The epsilon chain of bacterial ATP synthase presents a site, made mostly of β-strands, where valine, leucine and proline lie among threonine, glutamine and charged residues. A binder has to cover the nonpolar side chains without leaving their polar neighbours cut off from both water and hydrogen-bond partners.

Target sequence: MAENQTKLHCVVVTPEKALVDQASDSLVIPLFDGEMGILPNRAALVSKLGFGCLRIRNGSTDSFFFIEGGTVQISKNIVTLLTPRATELAALDVTSAKALIESNLEGKTANERSKLKERARAIVRASSKLNRK

Starting binder, a 121-residue nanobody: QVQLVETGGGLVQPGGSLRLSCTASGFTVGEYFMNWVRQAPGKGLEWLSSITAKDGMTTYADSVKGRFTISRDNAKNTLYLQMNSLQPDDTAVYFCARLDVRPGEGVKWYWGQGTQVTVSS

Structure prediction before any mutation:
């Protein structure tokens, strides 16, 4: 069997609980400025997360989480995502997100509307991962 | 052994500023992933800001970006949160927290007792 040193260890944490703590062959993480692929034994990294999809690949299995910002730290094959919120991608309400993008959002401030639409667009983009590998 | 004590909370008017302090004992703040988290009345925990071990890279939740600044003073073993442009929605108990990651065994949070911040005219 493969040795542990050839795997990443992915940890996704919110203040209330650890959502993910698993081994993986590779990750795709949603940085604030784009997606980044992570393989074992890469150099250490600390960066900011954006809205986007975390893909965790282990063997033939992919797991997908929608990440809502935060911090990523990579050191010694441990990848820690500290995020205010992470949701399994399949649990996202894509239909509502699409409707929200088209909405005038009456009764919201301009800042509230911008943030809601930014998140909604990110949900829609992330949802395409479930339809492709 | 690990202790975190928050101070600096209080009553402030909208638009005002406060600086929260968190004094640590039993560990060195610069060696750990340190955080500020708040809990508004009747609500869940909301992560606000982090500072990474060693490199000291900072991150912020969108709700506080541009208004709040996390920092640390390793000589005093103290974590700070400078809060500017406070609004009533910032009313909450503010906690200092250390996050320990133990791969395969889970995650441990160490919390302080919290300090109350109330923003009201």
């Amino acid at each position: 069997m493969a040795e542990n040193q050839t795997k990443l260890h992915c940890v996704v944490v919110t203040p209330e609980k650890a959502l993910v703590d698993q081994a993986s062959d590779s990750l795709v993480i949603p940085l604030f400025d784009g997606e980044m692929g992570i393989l074992p034994n890469r150099a250490a990294l600390v960066s900011k997360l954006g809205f986007g999809c975390l893909r965790i690949r282990n063997g033939s299995t992919d797991s997908f989480f929608f990440i809502e910002g935060g911090t990523v730290q990579i050191s010694k094959n441990i990848v820690t995502l500290l995020t205010p919120r992470a949701t399994e991608l399949a649990a996202l309400d894509v239909t509502s997100a699409k409707a929200l993008i088209e909405s005038n959002l009456e009764g919201k401030t301009a800042n509230e509307r911008s943030k809601l639409k930014e998140r909604a667009r990110a949900i829609v983009r992330a949802s395409s991962k479930l339809n492709r590998k | 052994q690990v202790q975190l004590v928050e101070t600096g909370g209080g009553l402030v008017q909208p638009g005002g500023s406060l600086r929260l302090s968190c004094t640590a004992s039993g560990f060195t703040v610069g060696e750990y992933f340190m955080n500020w988290v708040r809990q508004a009345p009747g609500k869940g925990l909301e992560w606000l800001s982090s500072i990474t071990a060693k490199d000291g890279m900072t991150t912020y939740a969108d709700s506080v970006k541009g208004r709040f600044t996390i920092s640390r003073d390793n000589a005093k073993n103290t974590l700070y949160l400078q809060m500017n442009s406070l609004q009533p929605d910032d009313t909450a108990v503010y906690f200092c927290a250390r996050l320990d990651v133990r791969p395969g065994e889970g995650v441990k949070w160490y919390w302080g007792q919290g300090t109350q911040v109330t923003v009201s005219s």

Numbering is sequential along each chain and follows no antibody scheme. Structures and outcomes alike are computed, not measured, so each effect on binding is a model's judgement of the interface. Every step mutates the reference, meaning the best binder so far, and is compared with it.

In step 1, S50R is predicted to weaken the association with the target greatly relative to the reference. Binder S50, in CDR2, only grazes target T71 and L82, and with arginine there the complex has no reliable pose. A long, charged side chain probably fits poorly so close to the leucine. The mutation is dropped.

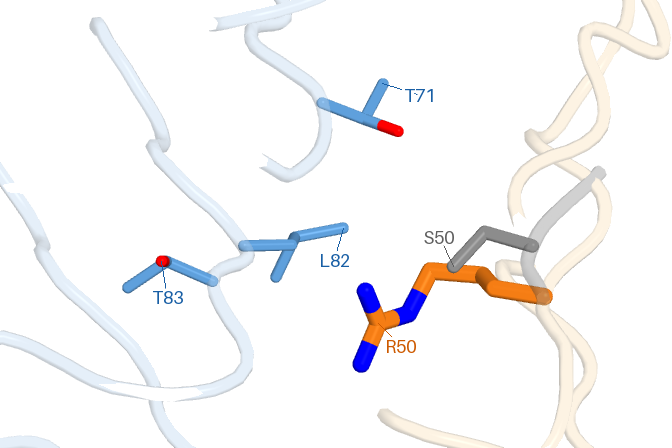
S50R is shown with target T71, L82 and T83, with the old side chain gray, the new one orange and target residues blue. Only one of the repeated predictions is pictured each time, with dashes for its possible hydrogen bonds; the text follows the consensus of the predictions, so the two can differ.

In step 2, introducing F33Y+P103A is expected to lower binding sharply. In the reference, F33 of CDR1 rests on target T71 and L82, and P103 of CDR3 on target H9 and I78. The variant cannot be placed with confidence, and the effect of the added hydroxyl cannot be separated from that of the lost proline ring. Neither mutation is kept.

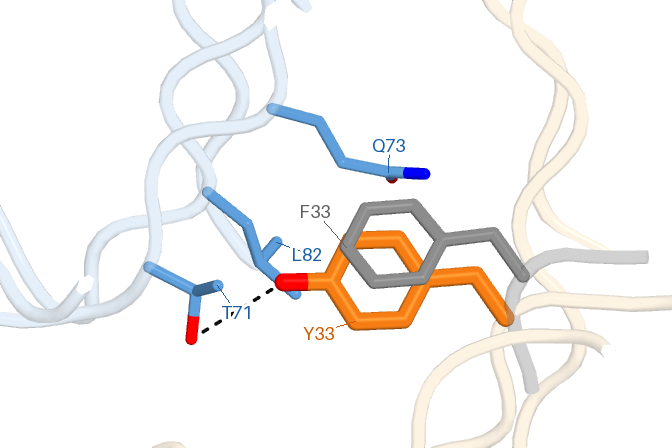
F33Y is shown with target T71, Q73 and L82.

In the P103Y variant of step 3, modelled binding is about as strong as in the reference. Tyrosine covers target H9 and I78 as proline does, but the backbone hydrogen bonds from binder G104 to target H9 and from binder G106 to target D21 disappear. The larger ring may compensate for a less well seated loop. P103 stays.

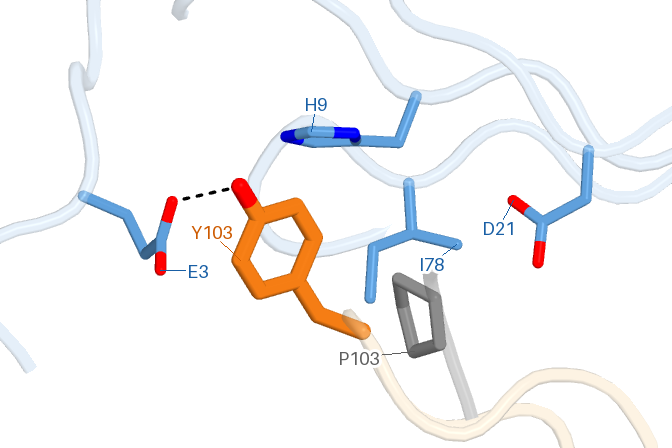
P103Y is shown with target E3, H9, D21 and I78.

Introduced in step 4, W109Y roughly conserves the predicted affinity. The CDR3 tryptophan lies against target V13, P15 and L82 and hydrogen-bonds to the backbone of T14. Tyrosine instead meets target T14, P15 and K17, bonding to the backbones of T14 and K17, while binder W47, M57 and T59 lose touch with target P84, S47 and K48, respectively. Polar contact seems to offset lost packing, and the reference is unchanged.

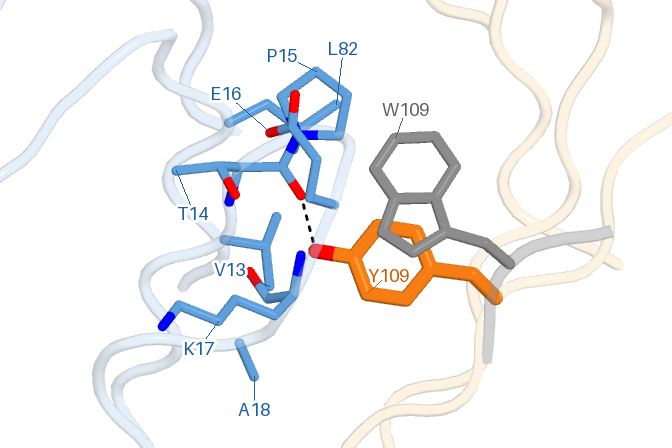
W109Y is shown with target V13 through A18 and L82.

For step 5, the model suggests that F33W enhances recognition of the target. Tryptophan retains the contacts of phenylalanine with target T71 and L82 and also reaches Q73 and T80. The broader indole probably helps by covering more of these neighbouring strands, whose polar side chains also offer carbon to pack against. This variant becomes the reference.

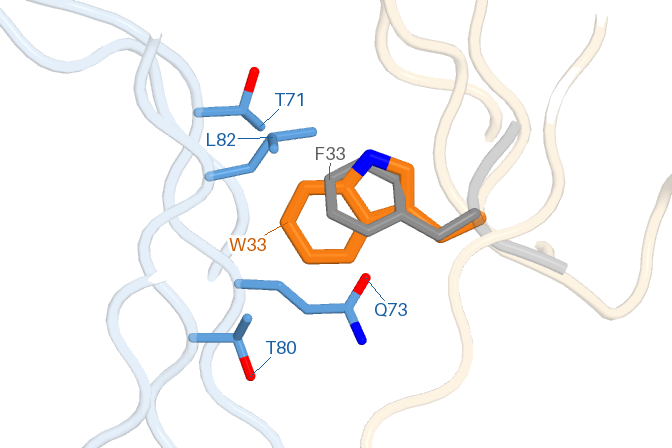
F33W is shown with target T71, Q73, T80 and L82.

Relative to that reference, S50E+A53D in step 6 greatly weakens the predicted association. Binder E50 forms a hydrogen bond to target Q73, but binder W33 lifts away from target T71 and L82, and framework V37 from target P15. CDR2 position 53 makes no lasting contact as either residue. The new bond appears a poor trade for that packing, though neither mutation can be blamed alone. Both are discarded.

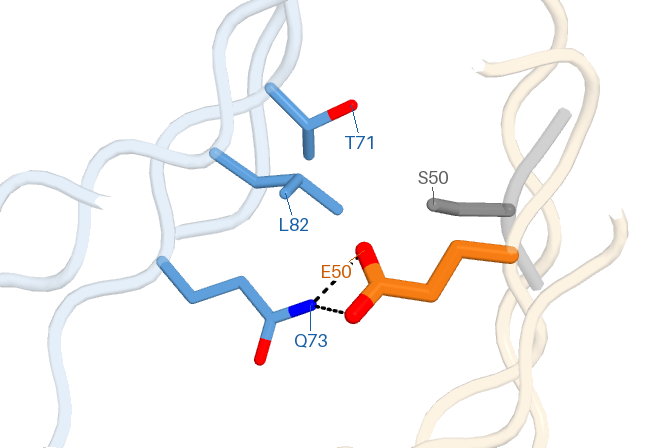
S50E is shown with target T71, Q73 and L82.

In step 7, introducing W33F+W109M is predicted to reduce binding severely. The pair removes one indole from target T71, Q73, T80 and L82 and another from V13, P15 and L82, and no dependable pose remains. Methionine also cannot donate the side-chain hydrogen bond to target T14. Since the starting binder has a pose with F33, W109M probably contributes to the loss. Both tryptophans stay.

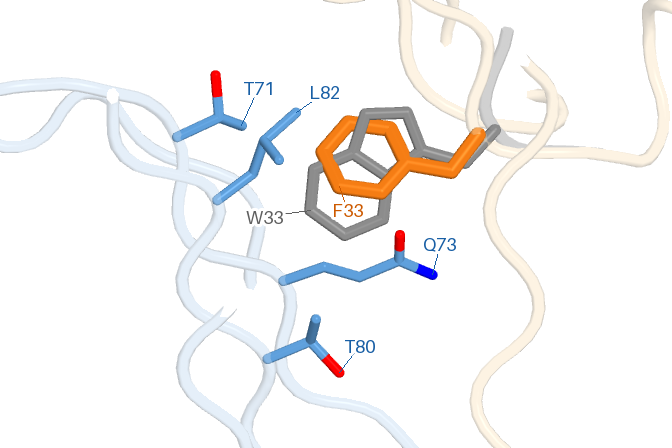
W33F is shown with target T71, Q73, T80 and L82.

In the T59L variant of step 8, computed binding is far weaker than in the reference. T59, in CDR2, sits against target K48 and T71 and hydrogen-bonds to the latter. Leucine gives up these contacts and meets target G70, which framework W47 no longer reaches. The position seems to suit a small polar group, and threonine is retained.

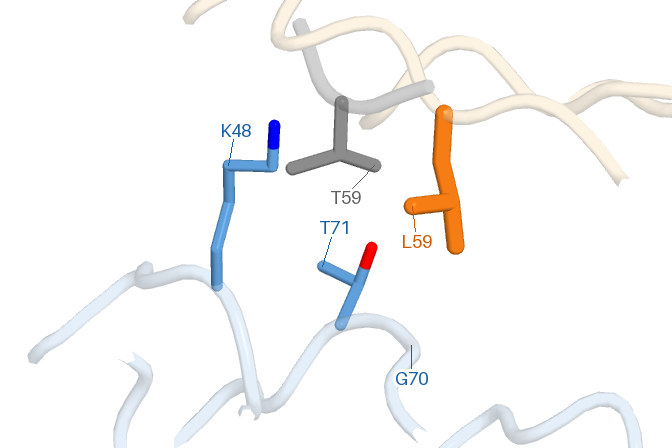
T59L is shown with target K48, G70 and T71.

Placed in the binder in step 9, R102H leaves the predicted affinity about the same. Arginine and histidine at this CDR3 position both merely brush target D21, which suggests that the positive charge of arginine contributes little despite the nearby carboxylate. The reference keeps R102.

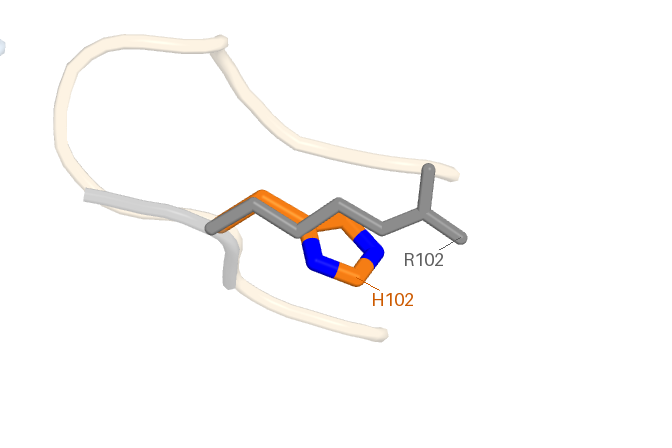
R102H is shown with no target residue close enough to be drawn.

For step 10, the model suggests that T59D+R102S has little effect on recognition. Binder D59 preserves the hydrogen bond to target T71 but not the packing of threonine, and S102 has no stable partner. Binder M57 gains contact with target T71, while W47 loses target G70. That loss also occurs with T59L, so the hydrogen bond is the likelier reason the two variants differ. The pair is not adopted.

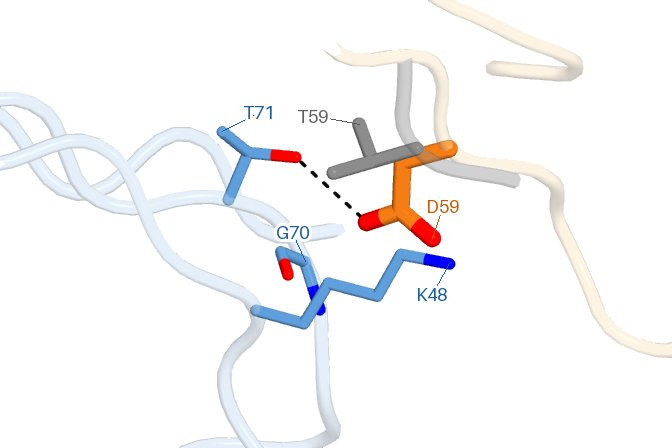
T59D is shown with target K48, G70 and T71.

In step 11, T52I strengthens the predicted association relative to the reference. At this CDR2 position both residues lean on target V46, so no new partner explains the gain. Isoleucine keeps the β-branched shape while replacing a hydroxyl with hydrocarbon, plausibly a better match for valine. The reference now carries F33W+T52I.

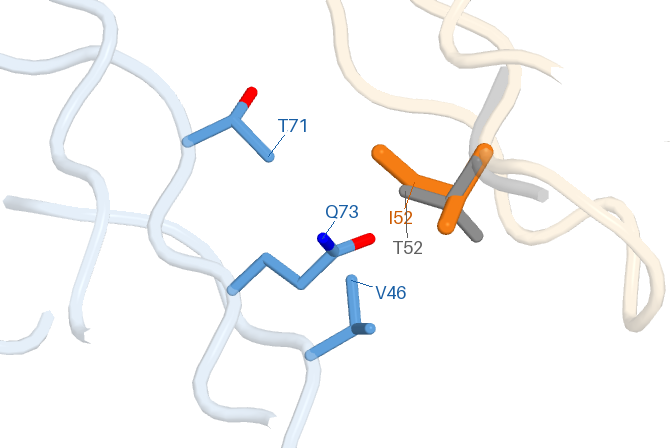
T52I is shown with target V46, T71 and Q73.

In step 12, introducing S50A+I52W is expected to lower binding by a large margin. Binder A50 loses the light contact of serine with target T71 and L82, while W52 stays on target V46 and extends to Q73. The indole may crowd a spot that binder W33 already occupies, or the serine hydroxyl may matter. The causes are not separated, and both mutations are dropped.

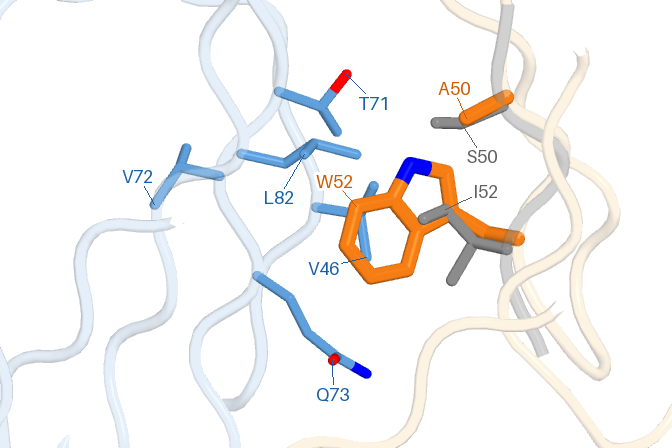
S50A+I52W is shown with target V46, T71, V72, Q73 and L82.

In the W33Y+M57D variant of step 13, modelled binding is much weaker than in the reference. Tyrosine shrinks the ring that spans target T71, Q73, T80 and L82, and aspartate puts a charge where CDR2 methionine covers target V46 and S47. Either could be costly, but there is no trustworthy pose to inspect. The reference stands.

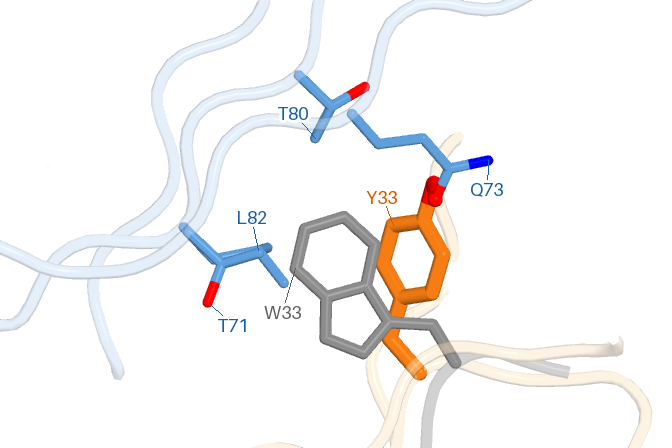
W33Y is shown with target T71, Q73, T80 and L82.

Introduced in step 14, D55V gives an essentially unchanged computed affinity. D55, in CDR2, only skims target V46, and valine makes no persistent contact. A nonpolar side chain presumably adds little where it does not settle against the target. D55 is kept.

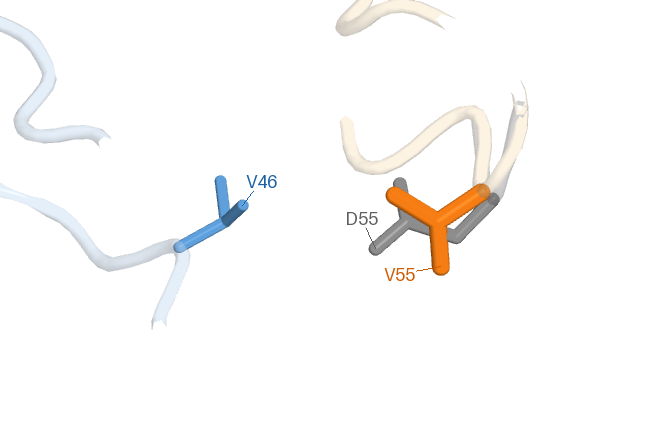
D55V is shown with target V46.

For step 15, the model suggests that N35K strongly hinders recognition. N35, in CDR1, lies just within reach of target L82, and the lysine variant has no well-defined placement. As with S50R, the likely difficulty is a long, charged side chain beside a leucine that the binder covers with nonpolar groups. The mutation is not retained.

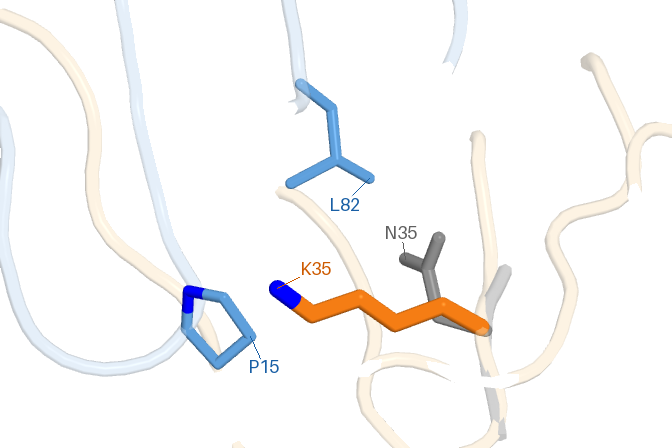
N35K, laid onto the pose of the reference, is shown with target P15 and L82.

In step 16, W109Y greatly weakens the predicted association relative to the current reference. Tyrosine keeps the contacts with target V13 and P15 and the hydrogen bond to the T14 backbone, but misses L82, and binder V37 loses target P15. The same mutation is tolerated in step 4, without F33W+T52I, where it also bonds to target K17. The absence of that compensation may explain the difference. W109 stays.

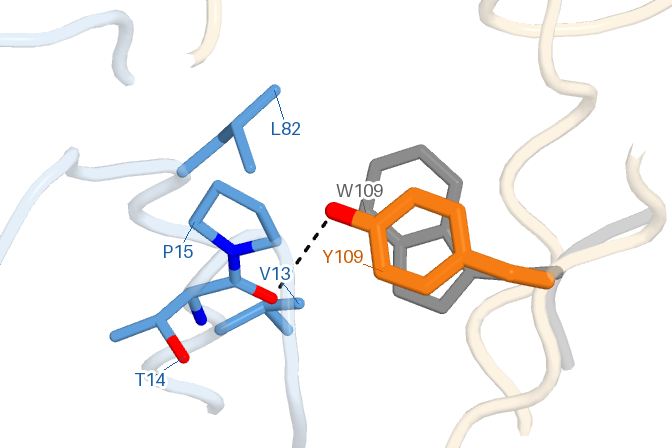
W109Y is shown with target V13, T14, P15 and L82.

In step 17, introducing A53G+M57F is predicted to raise binding. Binder F57 covers target V46 and S47 as methionine does, G53 has no steady partner, and binder P103 loses contact with target H9. A rigid ring may lie better on the strand, or glycine may let CDR2 relax, but the contacts do not settle which. Both mutations enter the reference.

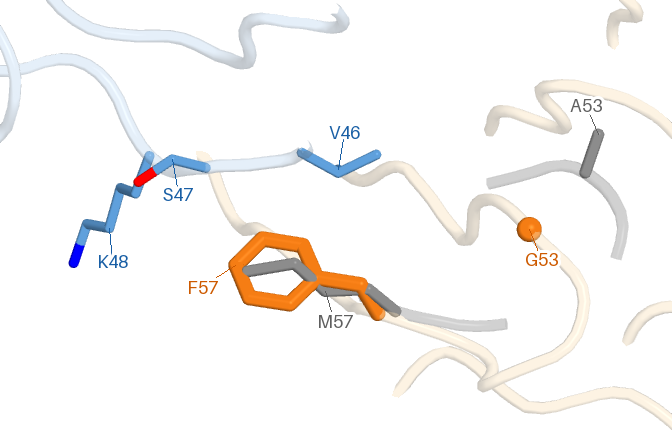
A53G+M57F is shown with target V46, S47 and K48.

In the F57Y variant of step 18, computed binding is about as strong as in the reference. Tyrosine remains on target V46 and S47 and also reaches K48. The hydroxyl thus seems to be accommodated, although the added contact brings no evident benefit. F57 is retained.

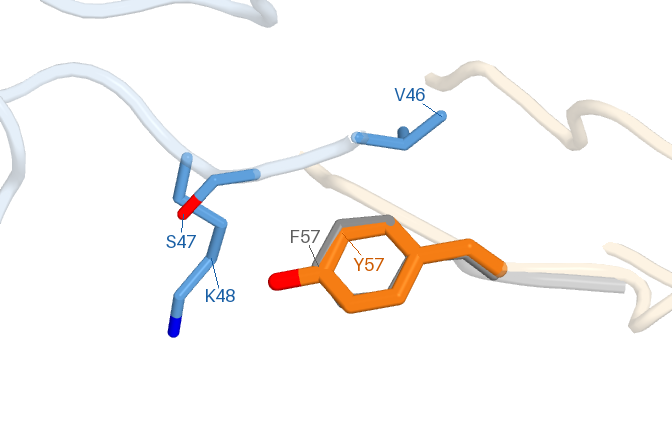
F57Y is shown with target V46, S47 and K48.

The best design overall is that of step 17, which carries F33W+T52I+A53G+M57F. Its interface is modelled with confidence, and it is predicted to bind far better than the starting nanobody.

Final sequence: QVQLVETGGGLVQPGGSLRLSCTASGFTVGEYWMNWVRQAPGKGLEWLSSIIGKDGFTTYADSVKGRFTISRDNAKNTLYLQMNSLQPDDTAVYFCARLDVRPGEGVKWYWGQGTQVTVSS

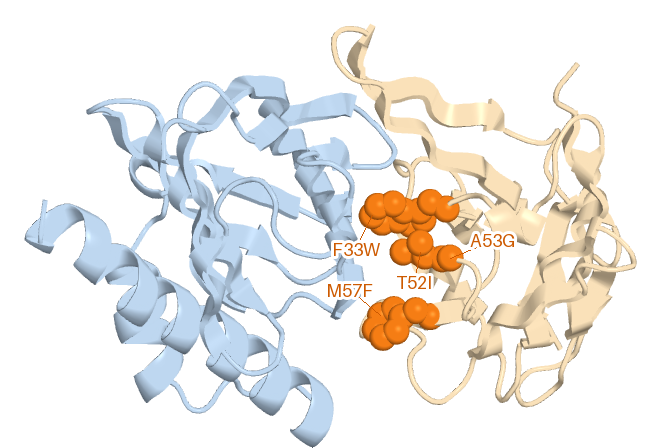
The whole final complex is shown with the target pale blue, the binder pale orange and the side chains that differ from the start as orange spheres.

The predictions favor a binder that covers the target's strands with aromatic and aliphatic side chains. Binder W33 spans target T71, Q73, T80 and L82, while binder W109 covers target V13, T14, P15 and L82. Beside target V46, the preferred residues are isoleucine at binder position 52 and phenylalanine or tyrosine at 57, the rings being tested only together with G53. Position 59 favors a small polar residue that can hydrogen-bond to target T71. Framework V37, L45, W47 and W111 surround target P15, and CDR3 L99, V101 and V107 add nonpolar contact, although none of these is varied.

The predictions argue against long, charged side chains at binder positions 35 and 50 near target L82, against leucine at 59, and against replacing W109 once W33 and I52 are present. Tyrosine at 33, tryptophan at 52 and aspartate at 57 are also suspect, but each appears only alongside another mutation. Binder positions 55, 102 and 103 tolerate the single mutations tried, with no clear predicted gain.